Student: The target is a DUF4939 domain-containing protein from Heterobasidion irregulare: MSGQASTFTDTPPTTVQSGRGKVKLPDNYTGDHIESQKFMLQCLLLFTAESDRYKTDQDKISLVLSCMRYGTAGAWVENFLLKSVGVDPPTDLGTWMNFLAKFRLQFRETGKTNKA

The starting antibody Fv, numbered sequentially along each chain, is: VH: EVQLQQSGAELVRAGSSVKMSCKASGYTFTDSVINWVKQRPGQGLEWIGYIFSVGDQTKYNEKFKGKTTLTVDKSSSTAYMQLRSLTSEDSAVYFCAREVFSFDGSALLYWGQGTTLTVSS VL: DISMTQGTSSLSARLGDRVTISCRASQDISNYLNWYQQKPDGTVSLLIYYASNLASGVPSRFSGSGSGTDYSLTISTLEQEDIATYFCQQDYSAVLTFGGGTKLEIK

Structure prediction before any mutation:
């Protein structure tokens, strides 16, 4: 049945994506420290590709937090927001430099202990 | 120009405490993580811990828990390290250093000049 | 804790020589390795971060290489100002650890 009711069923998948489109949002990050570098790289690439959209530290931090909904990452986001401003959502998320430091320190590899 | 200016050399008696300072300039102090590093004469470098300059997070090397307290004073842009119950093993040069973070790790990019501590019996 | 081993504590070389300083981690640290220079006056500065990235303002004669557990700092053409002690350090773990240092002297 030819569709005039919906544009998404009539649009060929390749005509609007001929080599350029919005950069894909980062995959949701659950807190696996092995994946933390990949996740942050995806965020940084997005900020570079869409610099008009991600101009402020608040814009960048909000994007990262929005991709951390489950697992230890989700729990950390809840605690981060409560500690930072005491209300949800906070109006001031701090600076990108401090956020990146907190993220890196939180999701850094623990390494093996060599006590055995 | 980023600078970390540390307090002067200390000569103190065993059993006492000492508090040394690390004053930052040339950047926004509240955007930093200050690490402390110990170097005994002729020895390597040993990480003590860090403090966020906003004062909301610290971490200690377990070896230095109980020995060391890290604090900050945001109004003077100064980080402090207190060492307690001093022994001759605490005689060393102590550095503060600002850690800089990226997606691919971190490094101690800016170092203070060091504070020499001599503990006498 | 991740222990960092620098195979030599002291190294002598001539001006103009190519010098290589090694560092071994007790486990794979995935290139989370930095190199520092401590001048004879005690001044410490960053040379290399993330195994191979040259820090800003560091001369291009310095380079870093390696992966896994084995890393190296290379000075392609030794100069008088390169007399110093060189330390590797890992930031893979939440507990930062340093190598024992390699003191570089001119012979």
């Amino acid at each position: 049945m030819s569709g005039q009711a919906s544009t998404f069923t009539d649009t060929p998948p390749t005509t609007v994506q001929s080599g350029r489109g919005k950069v894909k949002l980062p995959d949701n990050y659950t807190g696996d420290h092995i994946e933390s570098q990949k996740f942050m790289l995806q965020c940084l690439l997005l900020f570079t590709a869409e610099s008009d959209r991600y101009k402020t530290d608040q814009d960048k931090i909000s994007l990262v937090l929005s991709c951390m909904r489950y697992g230890t990452a989700g729990a950390w986001v809840e605690n981060f927001l409560l500690k930072s401003v005491g209300v949800d959502p906070p109006t001031d998320l701090g600076t990108w430099m401090n956020f990146l430091a907190k993220f890196r320190l939180q999701f850094r590899e623990t390494g093996k202990t060599n006590k055995a | 120009e980023v600078q970390l200016q540390q307090s002067g050399a200390e000569l103190v008696r065993a059993g006492s405490s000492v508090k040394m300072s690390c004053k930052a300039s040339g950047y926004t102090f509240t955007d930093s993580v200050i690490n402390w590093v110990k170097q005994r004469p002729g020895q390597g470098l040993e990480w003590i811990g860090y403090i966020f300059s906003v004062g909301d997070q610290t971490k200690y090397n377990e070896k230095f828990k109980g020995k060391t307290t890290l604090t900050v004073d945001k109004s003077s842009s100064t980080a402090y390290m207190q060492l307690r119950s001093l022994t001759s093993e605490d005689s060393a040069v102590y550095f503060c250093a600002r850690e800089v973070f990226s997606f691919d790790g971190s490094a101690l990019l800016y170092w203070g000049q060091g504070t020499t501590l001599t503990v006498s019996s | 804790d991740i222990s960092m081993t620098q195979g030599t504590s002291s190294l002598s070389a001539r001006l103009g020589d190519r010098v290589t300083i090694s560092c071994r981690a007790s486990q794979d640290i995935s290139n989370y390795l930095n190199w520092y220079q401590q001048k004879p006056d005690g001044t410490v500065s960053l040379l290399i971060y993330y195994a191979s990235n040259l820090a800003s303002g560091v001369p291009s004669r310095f380079s870093g290489s390696g992966s896994g557990t084995d890393y190296s700092l290379t000075i392609s053409t030794l100069e008088q100002e390169d007399i110093a002690t060189y330390f590797c350090q890992q930031d893979y773990s939440a507990v930062l650890t340093f190598g024992g240092g390699t003191k570089l002297e001119i012979k």

Tutor: All structures and binding outcomes here are computed, and none has been tested experimentally.

Student: What do heavy-chain F101L and light-chain Y50W do together?

Tutor: Predicted affinity falls sharply. In the starting design, CDR-H3 residue F101 rests against target L100, A101, R104 and L105, while light-chain Y50 hydrogen-bonds to target Q37. The variant has no reliable pose, and either edit could be responsible.

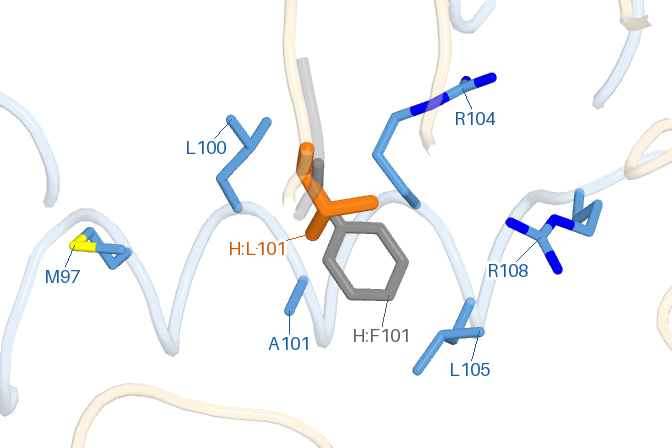
Heavy-chain F101L is overlaid on the starting pose near target L100, A101, R104 and L105, with the old side chain gray, the new orange and the target blue. Here and below, any dashes link polar atoms that lie close in one sampled model; the description keeps to bonds found in a majority of the models.

Student: How about heavy-chain F103L with light-chain Y32E?

Tutor: Predicted binding is essentially unchanged. Leucine covers the same target residues as phenylalanine, Q37, M40, L41 and L44, suggesting that this greasy patch needs no aromatic ring. Light-chain E32 gains a hydrogen bond to target H33 as the pose shifts, but neither edit is kept.

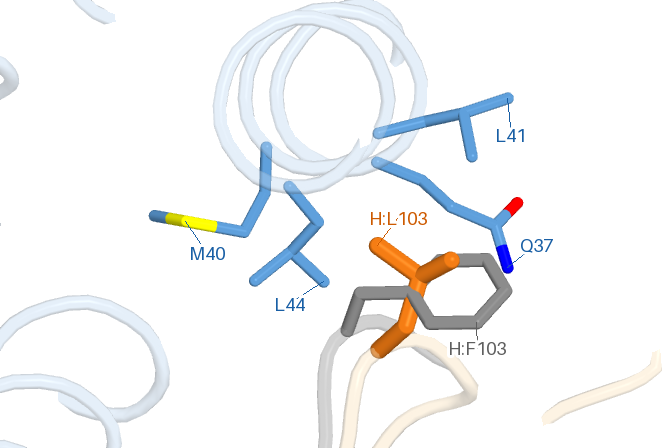
Heavy-chain F103L is shown with target Q37, M40, L41 and L44.

Student: And heavy-chain Y50F?

Tutor: Predicted affinity holds steady. Both rings lie against target L105, so the hydroxyl seems dispensable at this CDR-H2 position. The starting design remains the incumbent.

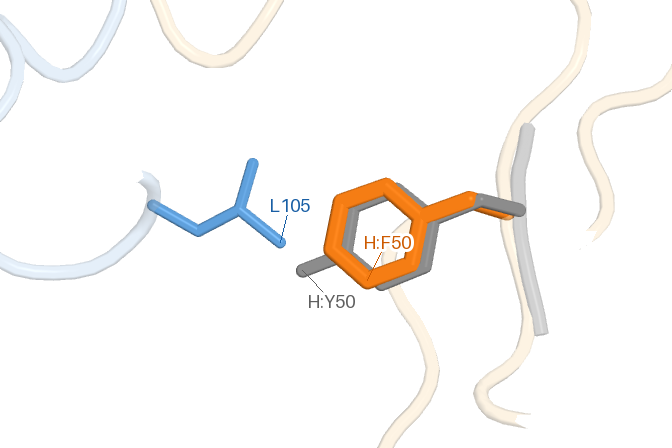
Heavy-chain Y50F appears beside target L105.

Student: What happens with heavy-chain G105S?

Tutor: It is expected to enhance affinity and joins the incumbent. Glycine only grazes target R104, and serine grazes R104 and F8. The pose moves, and light-chain Y50 loses its hydrogen bond to target Q37. These contacts don't explain the gain, though serine may restrain a flexible CDR-H3.

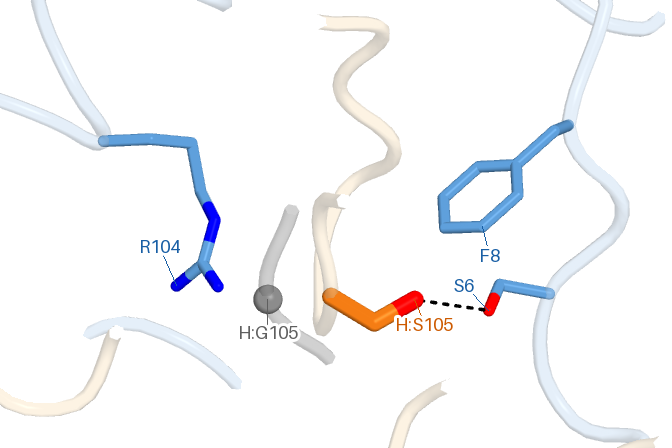
Heavy-chain G105S is shown near target S6, F8 and R104, with the old binder overlaid on the new pose.

Student: What about light-chain Y92R?

Tutor: Predicted binding stays about level. In CDR-L3, tyrosine leans on target E109 and shares a backbone hydrogen bond with it. Arginine instead hydrogen-bonds to target H33 and touches T110. The exchange appears even, and tyrosine stays.

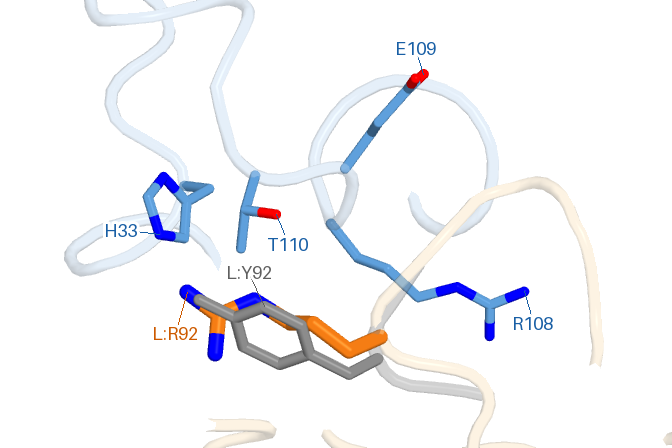
Light-chain Y92R is drawn with target H33, R108, E109 and T110.

Student: How does heavy-chain D31N fare?

Tutor: Predicted binding is far weaker. This CDR-H1 aspartate hydrogen-bonds to target T95 and contacts M97, whereas asparagine yields no dependable pose. Their shapes are similar, so the charge, or having two hydrogen-bond acceptors, probably matters.

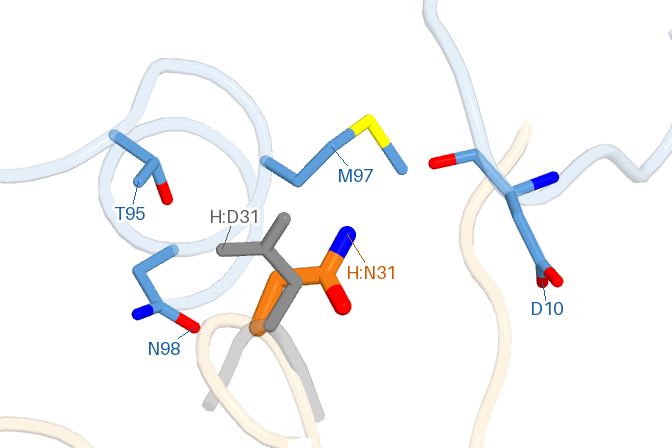
Heavy-chain D31N is overlaid on the incumbent's pose near target T95, M97 and N98.

Student: And light-chain N53R?

Tutor: Predicted affinity rises, and the incumbent takes on this edit too. Neither residue makes a consistent target contact from this CDR-L2 position. Light-chain Y50 regains its hydrogen bond to target Q37, while heavy-chain S102 loses a backbone one to target R104, so the contacts leave the improvement unexplained.

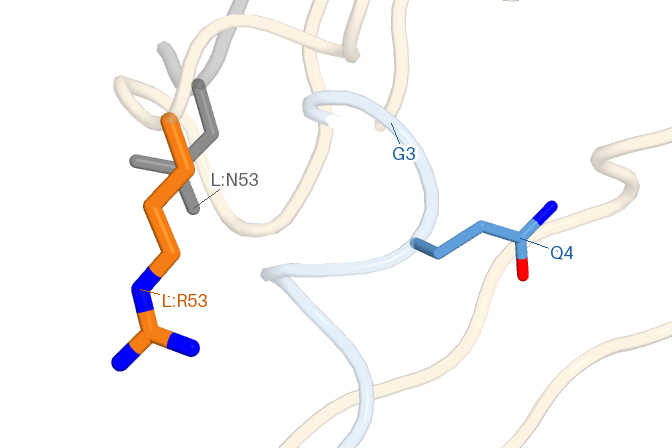
Light-chain N53R is shown with target G3 and Q4.

Student: What does heavy-chain F101I do?

Tutor: It is expected to reduce affinity. Isoleucine retains target A101, R104 and L105 but no longer reaches L100. The pose shifts, and light-chain D91 loses its salt bridge to target R108. A smaller, branched side chain may seat the loop less well than a flat ring.

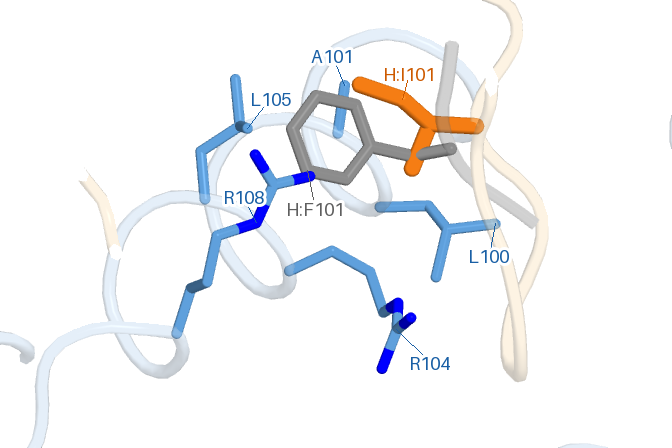
Heavy-chain F101I appears with target L100, A101, R104, L105 and R108.

Student: What about the reversion, heavy-chain S105G?

Tutor: Predicted binding is weaker, so serine stays. Both residues merely brush target R104, and glycine also brushes Q37. The pose changes, and light-chain Y92 loses a hydrogen bond to target H33. Serine is now favored in both directions, consistent with an effect on loop shape.

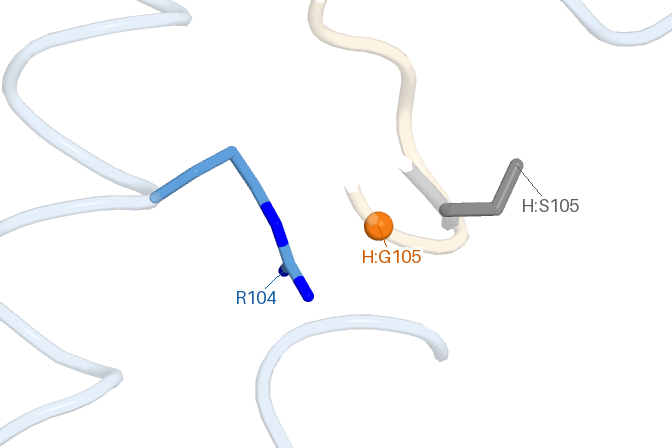
Heavy-chain S105G is drawn beside target R104.

Student: And heavy-chain Y50D?

Tutor: Predicted affinity falls steeply, and the model finds no convincing pose. Aspartate replaces the ring against target L105 with a short, charged group. Since phenylalanine is tolerated, this position likely needs a nonpolar surface.

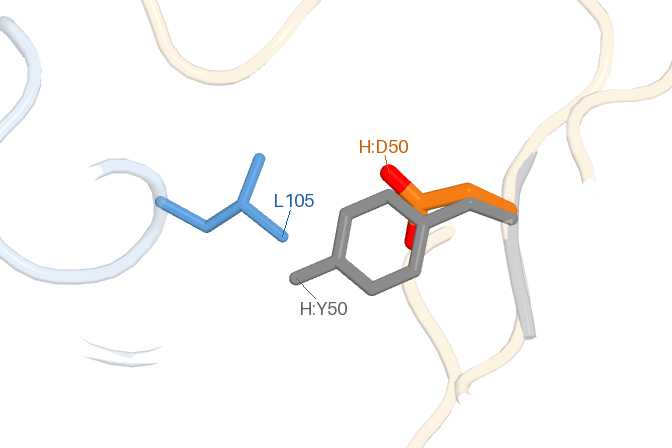
Heavy-chain Y50D is overlaid on the incumbent's pose beside target L105.

Student: What comes of heavy-chain F103M with heavy-chain D104L?

Tutor: Predicted binding is stronger, and both edits enter the incumbent. F103 lies against target M40 and L44; methionine keeps those and adds M1, C43, F47, W96 and L100, plus a backbone hydrogen bond to target D10. D104 contacts target Q37, whereas leucine covers target D10, M40, L41 and L44. Heavy-chain S102 also gains hydrogen bonds to target D10 and R104.

A flexible methionine beside a leucine plausibly fills the hydrophobic surface of these helices better, but neither edit can be credited alone.

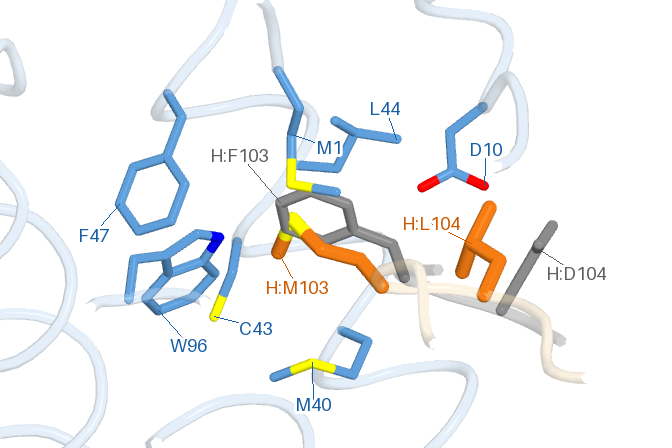
Heavy-chain F103M and D104L are shown with target M1, D10, M40, C43, L44, F47 and W96.

Student: How about heavy-chain F52K?

Tutor: This is expected to reduce affinity greatly. The CDR-H2 phenylalanine sits on target A101, K102 and L105, and lysine gives no trustworthy pose. Losing the ring while bringing a positive charge near target K102 is a likely cause.

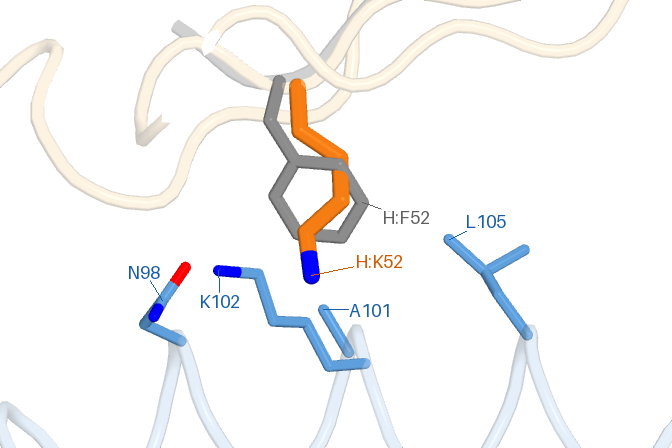
Heavy-chain F52K is overlaid on the incumbent's pose near target A101, K102 and L105.

Student: And heavy-chain S102P?

Tutor: Predicted affinity falls a long way, with no settled pose. Serine touches target F8, hydrogen-bonds to target D10 and bonds to target R104 through its backbone. Proline lacks both the hydroxyl and the backbone NH, and may also distort CDR-H3.

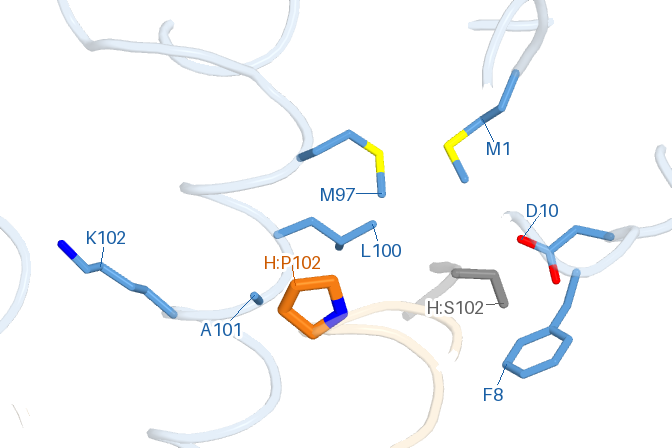
Heavy-chain S102P is overlaid on the incumbent's pose near target F8, D10 and L100.

Student: What about heavy-chain L104W with light-chain D91K?

Tutor: Predicted binding is much weaker, and no credible pose emerges. In the incumbent, L104 nestles against target D10, M40, L41 and L44, and D91 forms a salt bridge with target R108. Tryptophan may be too bulky, and lysine may repel the arginine, but the two effects cannot be separated.

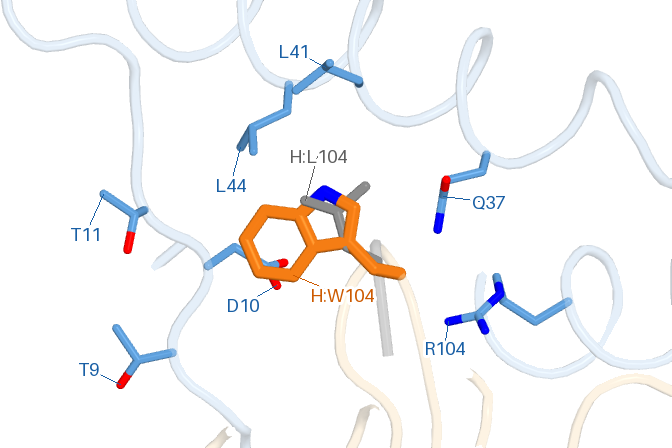
Heavy-chain L104W is overlaid on the incumbent's pose near target D10, Q37, L41 and L44.

Student: Which design is best overall?

Tutor: The incumbent, carrying heavy-chain F103M, D104L and G105S with light-chain N53R. Its predicted binding is far stronger than the starting design's, and in its confidently modelled complex light-chain R53 now forms a salt bridge with target D10.

Its sequence is: VH: EVQLQQSGAELVRAGSSVKMSCKASGYTFTDSVINWVKQRPGQGLEWIGYIFSVGDQTKYNEKFKGKTTLTVDKSSSTAYMQLRSLTSEDSAVYFCAREVFSMLSSALLYWGQGTTLTVSS VL: DISMTQGTSSLSARLGDRVTISCRASQDISNYLNWYQQKPDGTVSLLIYYASRLASGVPSRFSGSGSGTDYSLTISTLEQEDIATYFCQQDYSAVLTFGGGTKLEIK

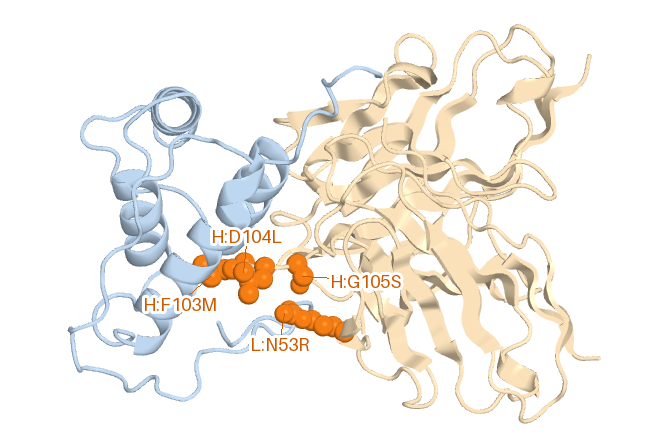
The final complex shows the target in pale blue, the binder in pale orange and the changed side chains as orange spheres.

Student: What does this target want from a binder?

Tutor: The predictions favor aromatic rings at heavy-chain 50, 52 and 101, around target L105, and the methionine and leucine pair at heavy-chain 103 and 104, against the hydrophobic patch around target M40 and L44. They also favor serine at heavy-chain 102 and 105, aspartate at heavy-chain 31 and arginine at light-chain 53. Acidic residues meet the target's positive charges: heavy-chain D56 pairs with target K102, and heavy-chain E99 and light-chain D91 with target R108.

The predictions argue against charges at heavy-chain 50 or 52, isoleucine at 101, proline at 102, glycine at 105 and asparagine at 31. Tryptophan at heavy-chain 104 and lysine at light-chain 91 are disfavored as a pair, as are leucine at heavy-chain 101 and tryptophan at light-chain 50.